# Designing a minibinder against Mitsuokella AraC

The target is the DNA-binding transcriptional regulator AraC from Mitsuokella. Its site consists mainly of two exposed strands, one at the amino terminus, together with a nearby loop.

Target sequence: MDKIKFTEMPTEHEARLYLTTIGEEEMLPGGSCGPKVRPYYVLHYVTKGCGKFLVNGMTYHLQAGQGFFIAPDYETRYETDGDEPWRYIWVGAAGEEMKHLMHDIGLNQANPIFSCHQGERLIRCLHDMLEHRQLTLTDHYYRMSTLYRFIAILSEERQDHRSIESGNSYAADAMTYVRHHLHEHMSTADIAVTMGLNRSYLSSLFRSKTGMTLQKYIQTCRMTRAKYLLESTHLSVASIAESCGYEKGESLSRIFRRMYGIGPADYRKLFLASQQEKRRAAKNKK

Starting minibinder, 64 residues: MRKRRRVLYVPARNLEEAIRQYPPGSAVGRGLREALDHHRRKYGDRSTASTFAIEIEDDDGDSE

Here is the predicted structure of the unmutated complex.
Amino acid sequence: MDKIKFTEMPTEHEARLYLTTIGEEEMLPGGSCGPKVRPYYVLHYVTKGCGKFLVNGMTYHLQAGQGFFIAPDYETRYETDGDEPWRYIWVGAAGEEMKHLMHDIGLNQANPIFSCHQGERLIRCLHDMLEHRQLTLTDHYYRMSTLYRFIAILSEERQDHRSIESGNSYAADAMTYVRHHLHEHMSTADIAVTMGLNRSYLSSLFRSKTGMTLQKYIQTCRMTRAKYLLESTHLSVASIAESCGYEKGESLSRIFRRMYGIGPADYRKLFLASQQEKRRAAKNKK
Amino acid sequence: MRKRRRVLYVPARNLEEAIRQYPPGSAVGRGLREALDHHRRKYGDRSTASTFAIEIEDDDGDSE
């Protein structure tokens, strides 16, 4: 039925670039993936059908010939769009070099969608990686060389755009600043000062490029982090609030309930109960 | 119903966190748990500098 094989290979240190996942899928109508938070980058490319990609309160519609970028620590969901199966390939990787590669081809949170007219070349790259999927030294270098070829193909299409717009760069920089400073007290004025921009200009630009206000973006990021901490730690709601830049747990609880429909303590209770039920069901099947 | 081919490359130190990202009954979740159990039998709770490749083919479950 299911084929699950694994191998283990010693590694001496974390590499500057390493693959985390590769694959291909046909998702039937009504299917979805997520919501999920990943500690790595993923590039998806749609080969047939249509789908939706949801991130940071934004919805992107995708069709064959387009792809989407997933960044670390962002909650994402994707699902079918329409009555046809949705086919796609993906390549996931981590390490400091992957961050630089994404920057080089102009992918970031303000610009997470790409097009590529050379889909057959991208598909061949994925299949070559799958043919060399073993944890051997030889296969490792085949996969790494093919990863760089995948990036090169994407860069050819991006070069036709000449350069990344300055506005997209400013919006992406603001998103990055917010993500790295969630634990701090933060205002839109502070962000503008740090970026060397006029506050009104940054506010207008951010809304124009992202479809939401910078204040709403900060709130969304904080709630996503809070949700993750509720699921993955035993920290108190008060401690989570402080970690998300709130002075009091009451502030976190109010916003969390507004956004998710239940309070953080109740959310954690339901999440843990759901995890226990899934563990019991899986154990009983064996 | 045609499905998927996928491989996850997961450092041993990330197995516990990776497991939390997938439904326990999914093929991916089962593969990660088998890898973690294998690692623990070999090294106990000690983390090592090693990586697992988990190959999964199934009709259901999460992507990547």
């Amino acid at each position: 039925m299911d084929k699950i094989k694994f191998t283990e290979m010693p590694t001496e240190h974390e590499a500057r670039l390493y693959l985390t996942t590769i694959g291909e899928e046909e998702m039937l109508p009504g299917g979805s993936c997520g919501p999920k938070v990943r500690p790595y980058y993923v590039l998806h490319y749609v080969t047939k059908g249509c789908g939706k990609f949801l991130v940071n309160g934004m919805t992107y519609h995708l069709q064959a010939g387009q792809g989407f970028f997933i960044a670390p620590d962002y909650e994402t969901r994707y699902e079918t769009d329409g009555d046809e199966p949705w086919r796609y390939i993906w390549v996931g990787a981590a390490g400091e070099e992957m961050k630089h590669l994404m920057h080089d081809i102009g992918l970031n949170q303000a610009n997470p969608i790409f097009s590529c007219h050379q889909g057959e070349r991208l598909i061949r790259c994925l299949h070559d990686m799958l043919e060399h999927r073993q944890l051997t030294l030889t296969d490792h270098y085949y996969r790494m060389s093919t990863l760089y070829r995948f990036i090169a193909i994407l860069s050819e299409e991006r070069q036709d755009h000449r350069s990344i717009e300055s506005g997209n760069s400013y919006a992406a920089d603001a998103m990055t600043y917010v993500r790295h400073h969630l634990h701090e007290h933060m205002s839109t004025a502070d962000i503008a000062v740090t970026m060397g921009l006029n506050r009104s200009y940054l506010s207008s630009l951010f809304r124009s490029k992202t479809g939401m206000t910078l204040q709403k973006y900060i709130q969304t990021c904080r709630m996503t982090r809070a949700k993750y901490l509720l699921e993955s730690t035993h920290l108190s709601v008060a401690s989570i609030a402080e970690s998300c830049g709130y002075e009091k747990g009451e502030s976190l609880s109010r916003i969390f309930r507004r956004m998710y429909g239940i309070g953080p303590a109740d959310y954690r209770k339901l999440f843990l109960a759901s995890q226990q039920e899934k563990r019991r069901a899986a154990k009983n099947k064996k | 119903m045609r499905k998927r081919r996928r491989v996850l490359y997961v450092p041993a130190r990330n197995l516990e966190e990776a497991i939390r990202q997938y439904p326990p009954g999914s093929a991916v979740g089962r593969g990660l748990r088998e890898a973690l159990d294998h690692h623990r039998r070999k090294y106990g709770d000690r983390s090592t500098a090693s990586t697992f490749a988990i190959e999964i083919e199934d009709d259901d479950g999460d992507s990547e």

All structures and outcomes here come from computation rather than experiment. Each candidate is made from the best design so far, and residues belong to the binder unless assigned to the target.

1. The first candidate combines A27H, G31L and I54E. Ala27 and Gly31, in helix 2, and Ile54, in strand 2, all lightly touch target Ile4. The predicted binding call is a large loss, and the starting design stays. No reliable complex emerges. Larger helix side chains may crowd the target's terminal strand, or glutamate may sit badly near its hydrophobic residues.

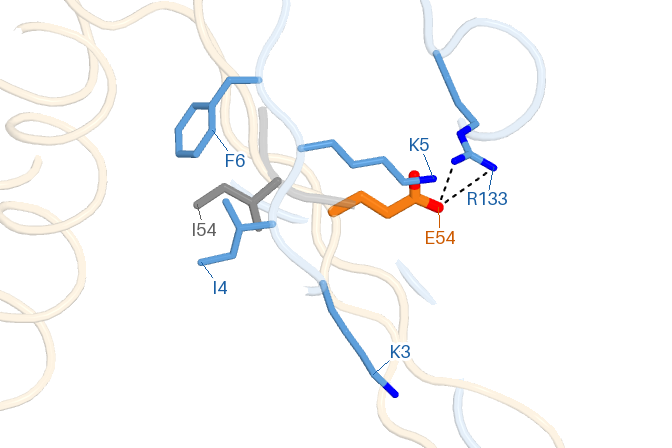
I54E beside target Ile4, Lys5 and Phe6, with the old side chain gray, the new one orange and target residues blue. Only one of the repeated predictions is pictured each time, with dashes for its possible hydrogen bonds; the discussion ignores those that don't recur across predictions.

2. Next come Y9D, E55K and E64D. Tyr9, in strand 1, nestles among target Leu19, Thr20, Ile22, Leu135 and Arg143. Glu55 forms salt bridges with target Lys5 and Arg133, and Glu64 with target Lys36 and Arg38. This form is predicted to perform far worse than the best design so far. Its placement is uncertain, but aspartate plausibly cannot replace the ring, and Lys55 would face positive charges.

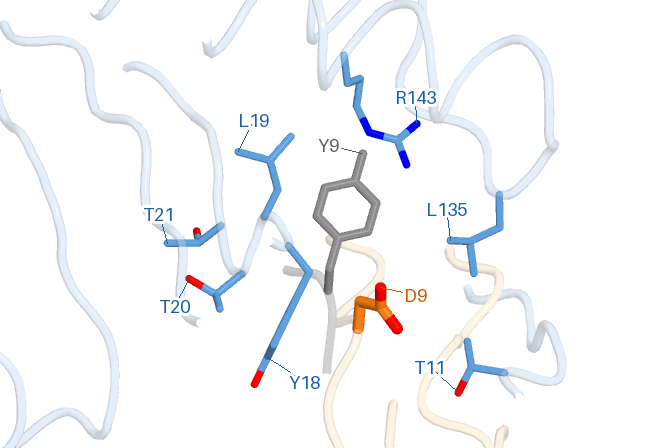
Y9D, laid onto the earlier design's pose, near target Leu19, Thr20, Leu135 and Arg143.

3. L8V, Y9A and Y43L alter the same tyrosine and two lighter contacts: Leu8 grazes target Thr20 and Thr21, and Tyr43 grazes target Glu8. When binding is modelled, the result is a large loss, with no dependable structure. A likely contributor is Ala9, which lacks both the ring and the hydroxyl available for hydrogen bonds to target Arg143 and the backbone of target Arg133.

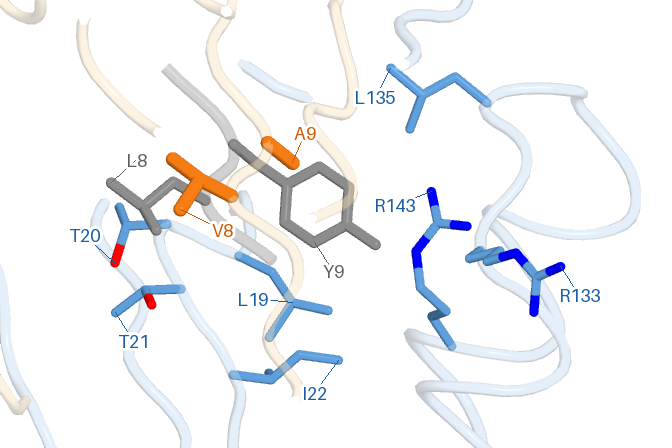
Y9A and L8V near target Leu19, Thr20, Thr21, Ile22 and Arg143.

4. This candidate carries R4K, Y9G and A35G. Arg4 pairs with target Glu25, Tyr9 occupies its pocket, and Ala35 rests against target Phe6. The computed binding call is a large loss, and the binder cannot be placed with confidence. Glycine removes side-chain packing and loosens strands and helices, so either glycine could be responsible.

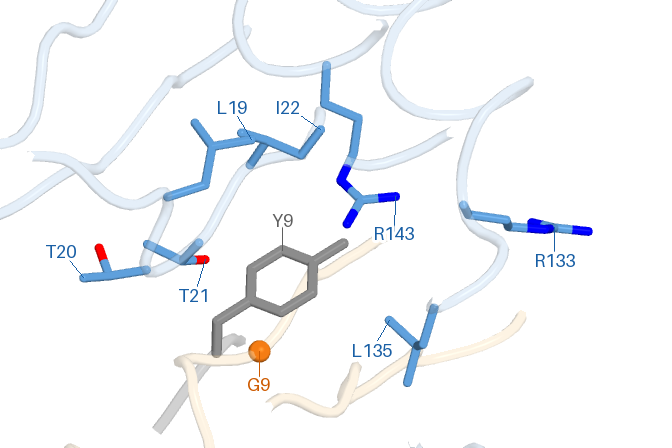
Y9G among target Leu19, Ile22, Leu135 and Arg143.

5. M1L and E17D change residues that just reach target Leu28 and Tyr228, respectively, while E55A changes the partner of target Lys5, Arg133 and Gln134. This form is predicted to perform on a par with the best design so far and is not kept. Ala55 retains the backbone hydrogen bond to target Lys5 and meets target Leu135. The salt bridges appear dispensable, or are offset by new contacts with target Phe6 and Thr11.

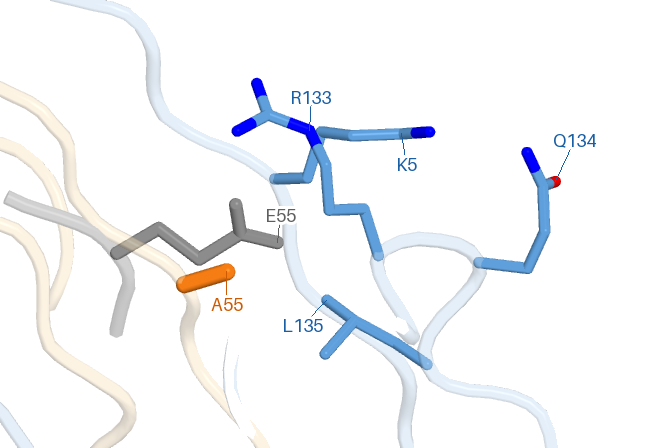
E55A beside target Lys5, Arg133, Gln134 and Leu135.

6. G31N, H39Y and E57P come together. Gly31 lies close to target Ile4, His39 hydrogen bonds to target Glu8, and the Glu57 backbone pairs with target Lys3. Modelled binding shows a large loss, without a trustworthy complex. Proline lacks an amide hydrogen and may disrupt strand pairing. Crowding at position 31 would also fit the first candidate, although neither isolates it.

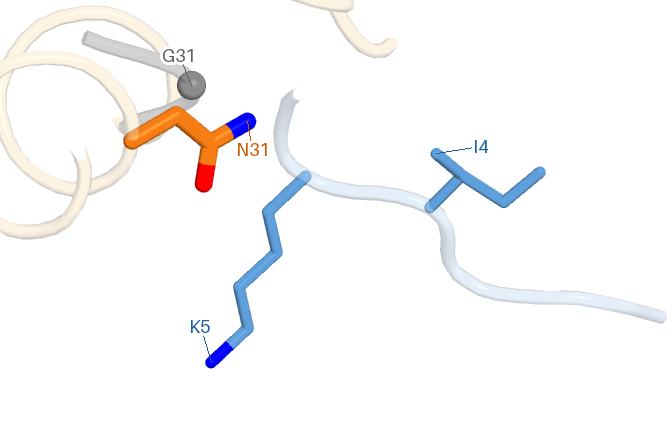
G31N next to target Ile4 and Lys5.

7. R4L replaces the strand 1 arginine that pairs with target Glu25, and S63Q replaces a tail serine touching target Cys33. The predicted binding call is a gain, and both substitutions are carried forward. Leu4 still lies against target Glu25, Gln63 has no steady contact, and Ala27 and Arg30 now meet target Ile4. Nonpolar packing seems sufficient at position 4, though either substitution could supply the gain.

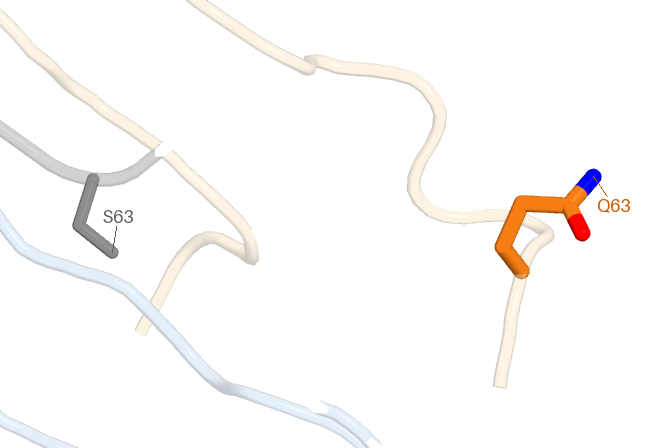
S63Q, with the old binder laid onto the new pose and no target residue close enough to draw.

8. R5P and L8F both fall in strand 1. Arg5 holds target Glu24 through a backbone hydrogen bond and a salt bridge and touches target Leu130, while Leu8 grazes target Thr20 and Thr21. This form is predicted to perform worse than the best design so far. Phe8 settles against target Thr21, but Pro5 keeps only the contact with target Leu130, and Lys3 loses its backbone bond to target Glu26. Proline probably frays the paired strands.

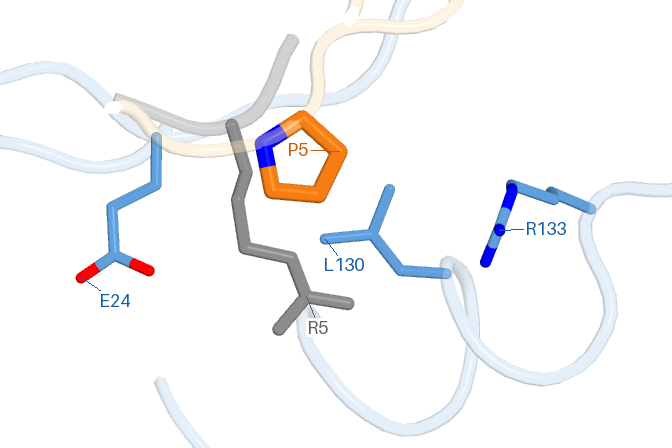
R5P near target Glu24, Leu130 and Arg133.

9. Y9R, E17K and E57Q change the pocket tyrosine, a helix 1 glutamate without steady target contact, and the backbone partner of target Lys3. The computed result for binding is a large loss, with no reliable placement. Arg9 would bring positive charge near target Arg143. Every replacement of Tyr9 so far accompanies a large loss, which implicates that residue, although it never changes alone.

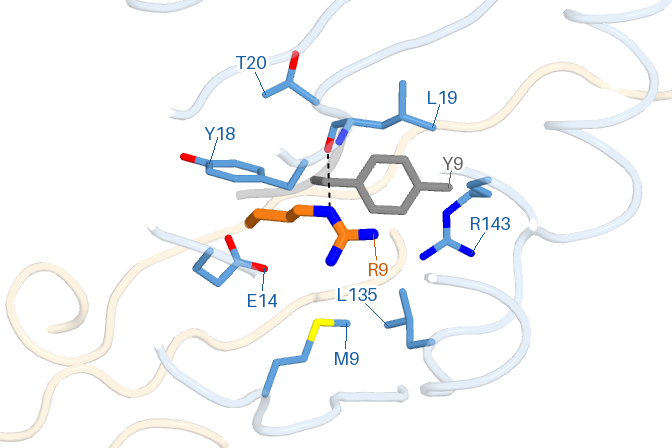
Y9R near target Leu19, Thr20, Leu135 and Arg143.

10. This candidate combines E34A, A49P and F52Y. Glu34 and Phe52 both contact target Phe6, Phe52 also meets target Glu8, and the Ala49 backbone bonds to target Thr11. The predicted binding call is no change, and the candidate is set aside. Ala34 and Tyr52 preserve the packing, while Pro49 bonds to the backbone of target Glu12 instead. This loop may accommodate proline more readily than a paired strand does.

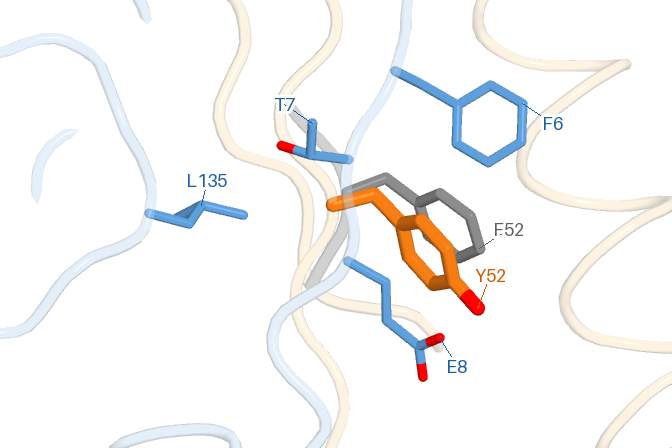
F52Y beside target Phe6, Thr7, Glu8 and Leu135.

11. Here F52Y, at the ring contacting target Phe6 and Glu8, joins R6M and D58V. Arg6 pairs with target Glu25 and leans on target Trp90, while Asp58 grazes target Met1. This form is predicted to perform better than the best design so far, and all three substitutions are kept. Both Met6 and Leu4 now contact target Trp90, and Val58 meets target Asp2. Since Tyr52 keeps the same partners, the likelier causes are hydrophobic cover for the tryptophan and removal of a negative charge near the aspartate.

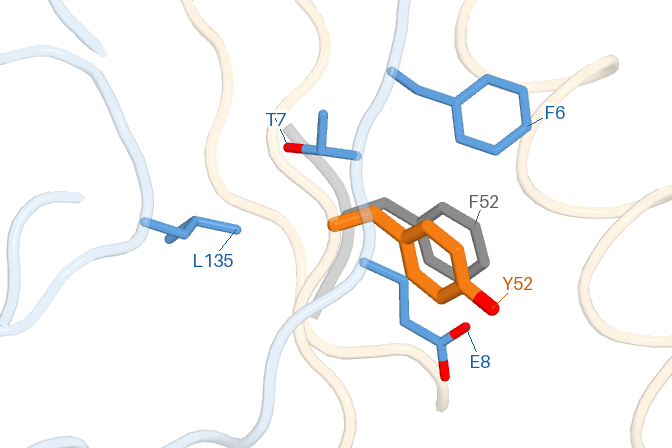
F52Y with target Phe6, Thr7, Glu8 and Leu135.

12. L4R and M6R return arginine to the two positions contacting target Trp90. Modelled binding shows a large loss relative to the best design so far. Arg6 still touches that tryptophan and regains its salt bridge to target Glu25, but Arg4 meets only the glutamate. The patch seems to prefer nonpolar side chains, perhaps because neighboring arginines repel each other and are costly to strip of water.

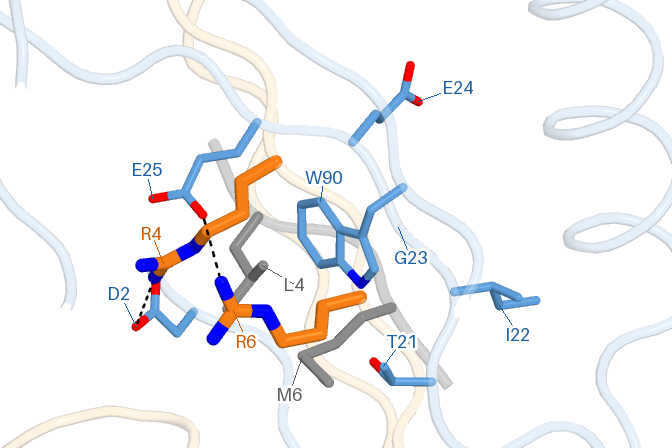
M6R and L4R near target Glu24, Glu25 and Trp90.

13. R5L, Y22I and E34A are combined. Arg5 bonds to the backbone of target Glu24 and forms a salt bridge with target Glu131, the loop residue Tyr22 contacts target Lys36, and Glu34 contacts target Phe6. The predicted binding call is a large loss, with no dependable complex. Because E34A is tolerated in candidate 10, suspicion falls on losing the charge of Arg5 or the ring of Tyr22.

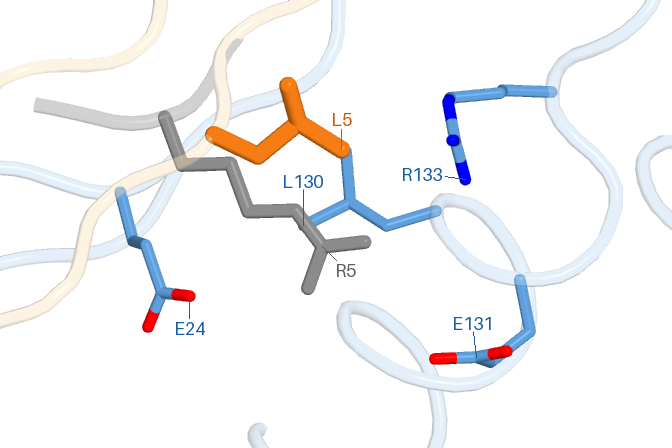
R5L, laid onto the earlier design's pose, near target Glu24, Leu130, Glu131 and Arg133.

14. Q21L, E34M and T51L replace three polar residues. Gln21, in helix 1, touches target Lys36 and Val37, Glu34 touches target Phe6, and the Thr51 backbone pairs with target Met9. This form is predicted to perform better than the best design so far and is kept. Leu21 contacts target Lys36 and makes a backbone hydrogen bond to it, Met34 spans target Ile4 and Phe6, and Leu51 reaches target Leu135 while staying paired. Broader hydrophobic contact is a plausible reason, though no single substitution can be credited.

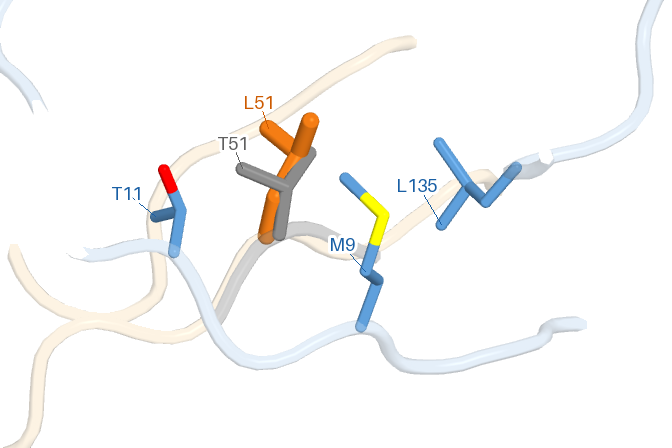
T51L beside target Met9, Thr11 and Leu135.

Candidate 14 is the best overall and is predicted to bind far better than the start, with a confidently modelled interface. It carries R4L, R6M, Q21L, E34M, T51L, F52Y, D58V and S63Q.

Final sequence: MRKLRMVLYVPARNLEEAIRLYPPGSAVGRGLRMALDHHRRKYGDRSTASLYAIEIEVDDGDQE

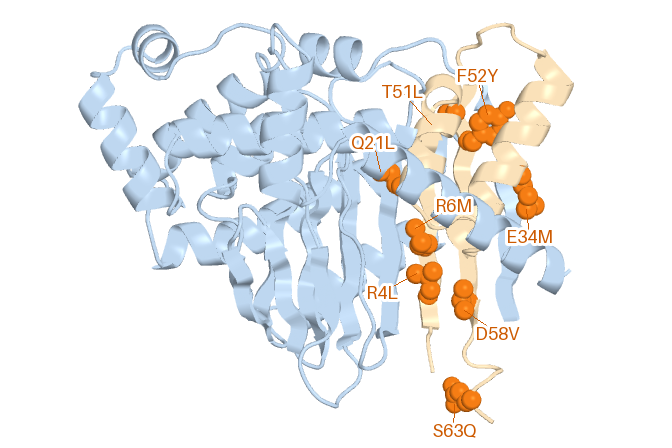
The final complex, with the target pale blue, the binder pale orange and side chains that differ from the start as orange spheres.

The predictions favor a binder that pairs backbones with both target strands: positions 3, 5, 7 and 9 run along target Thr20 to Glu26, and positions 51, 53, 55 and 57 along target Lys3 to Met9. On that frame they favor tyrosine at 9, nonpolar side chains at 4 and 6 over target Trp90, and probably arginine at 5 near target Glu24. Methionine at 34, leucine at 21 and 51, and valine at 58 are favored as parts of combinations, while either phenylalanine or tyrosine serves at 52 against target Phe6. The predictions argue against replacing Tyr9, putting proline in the paired strands, placing arginine at both 4 and 6 and, less certainly, enlarging Gly31. Salt bridges at 4, 6 and 55 appear to matter less than intact strand pairing and hydrophobic fit.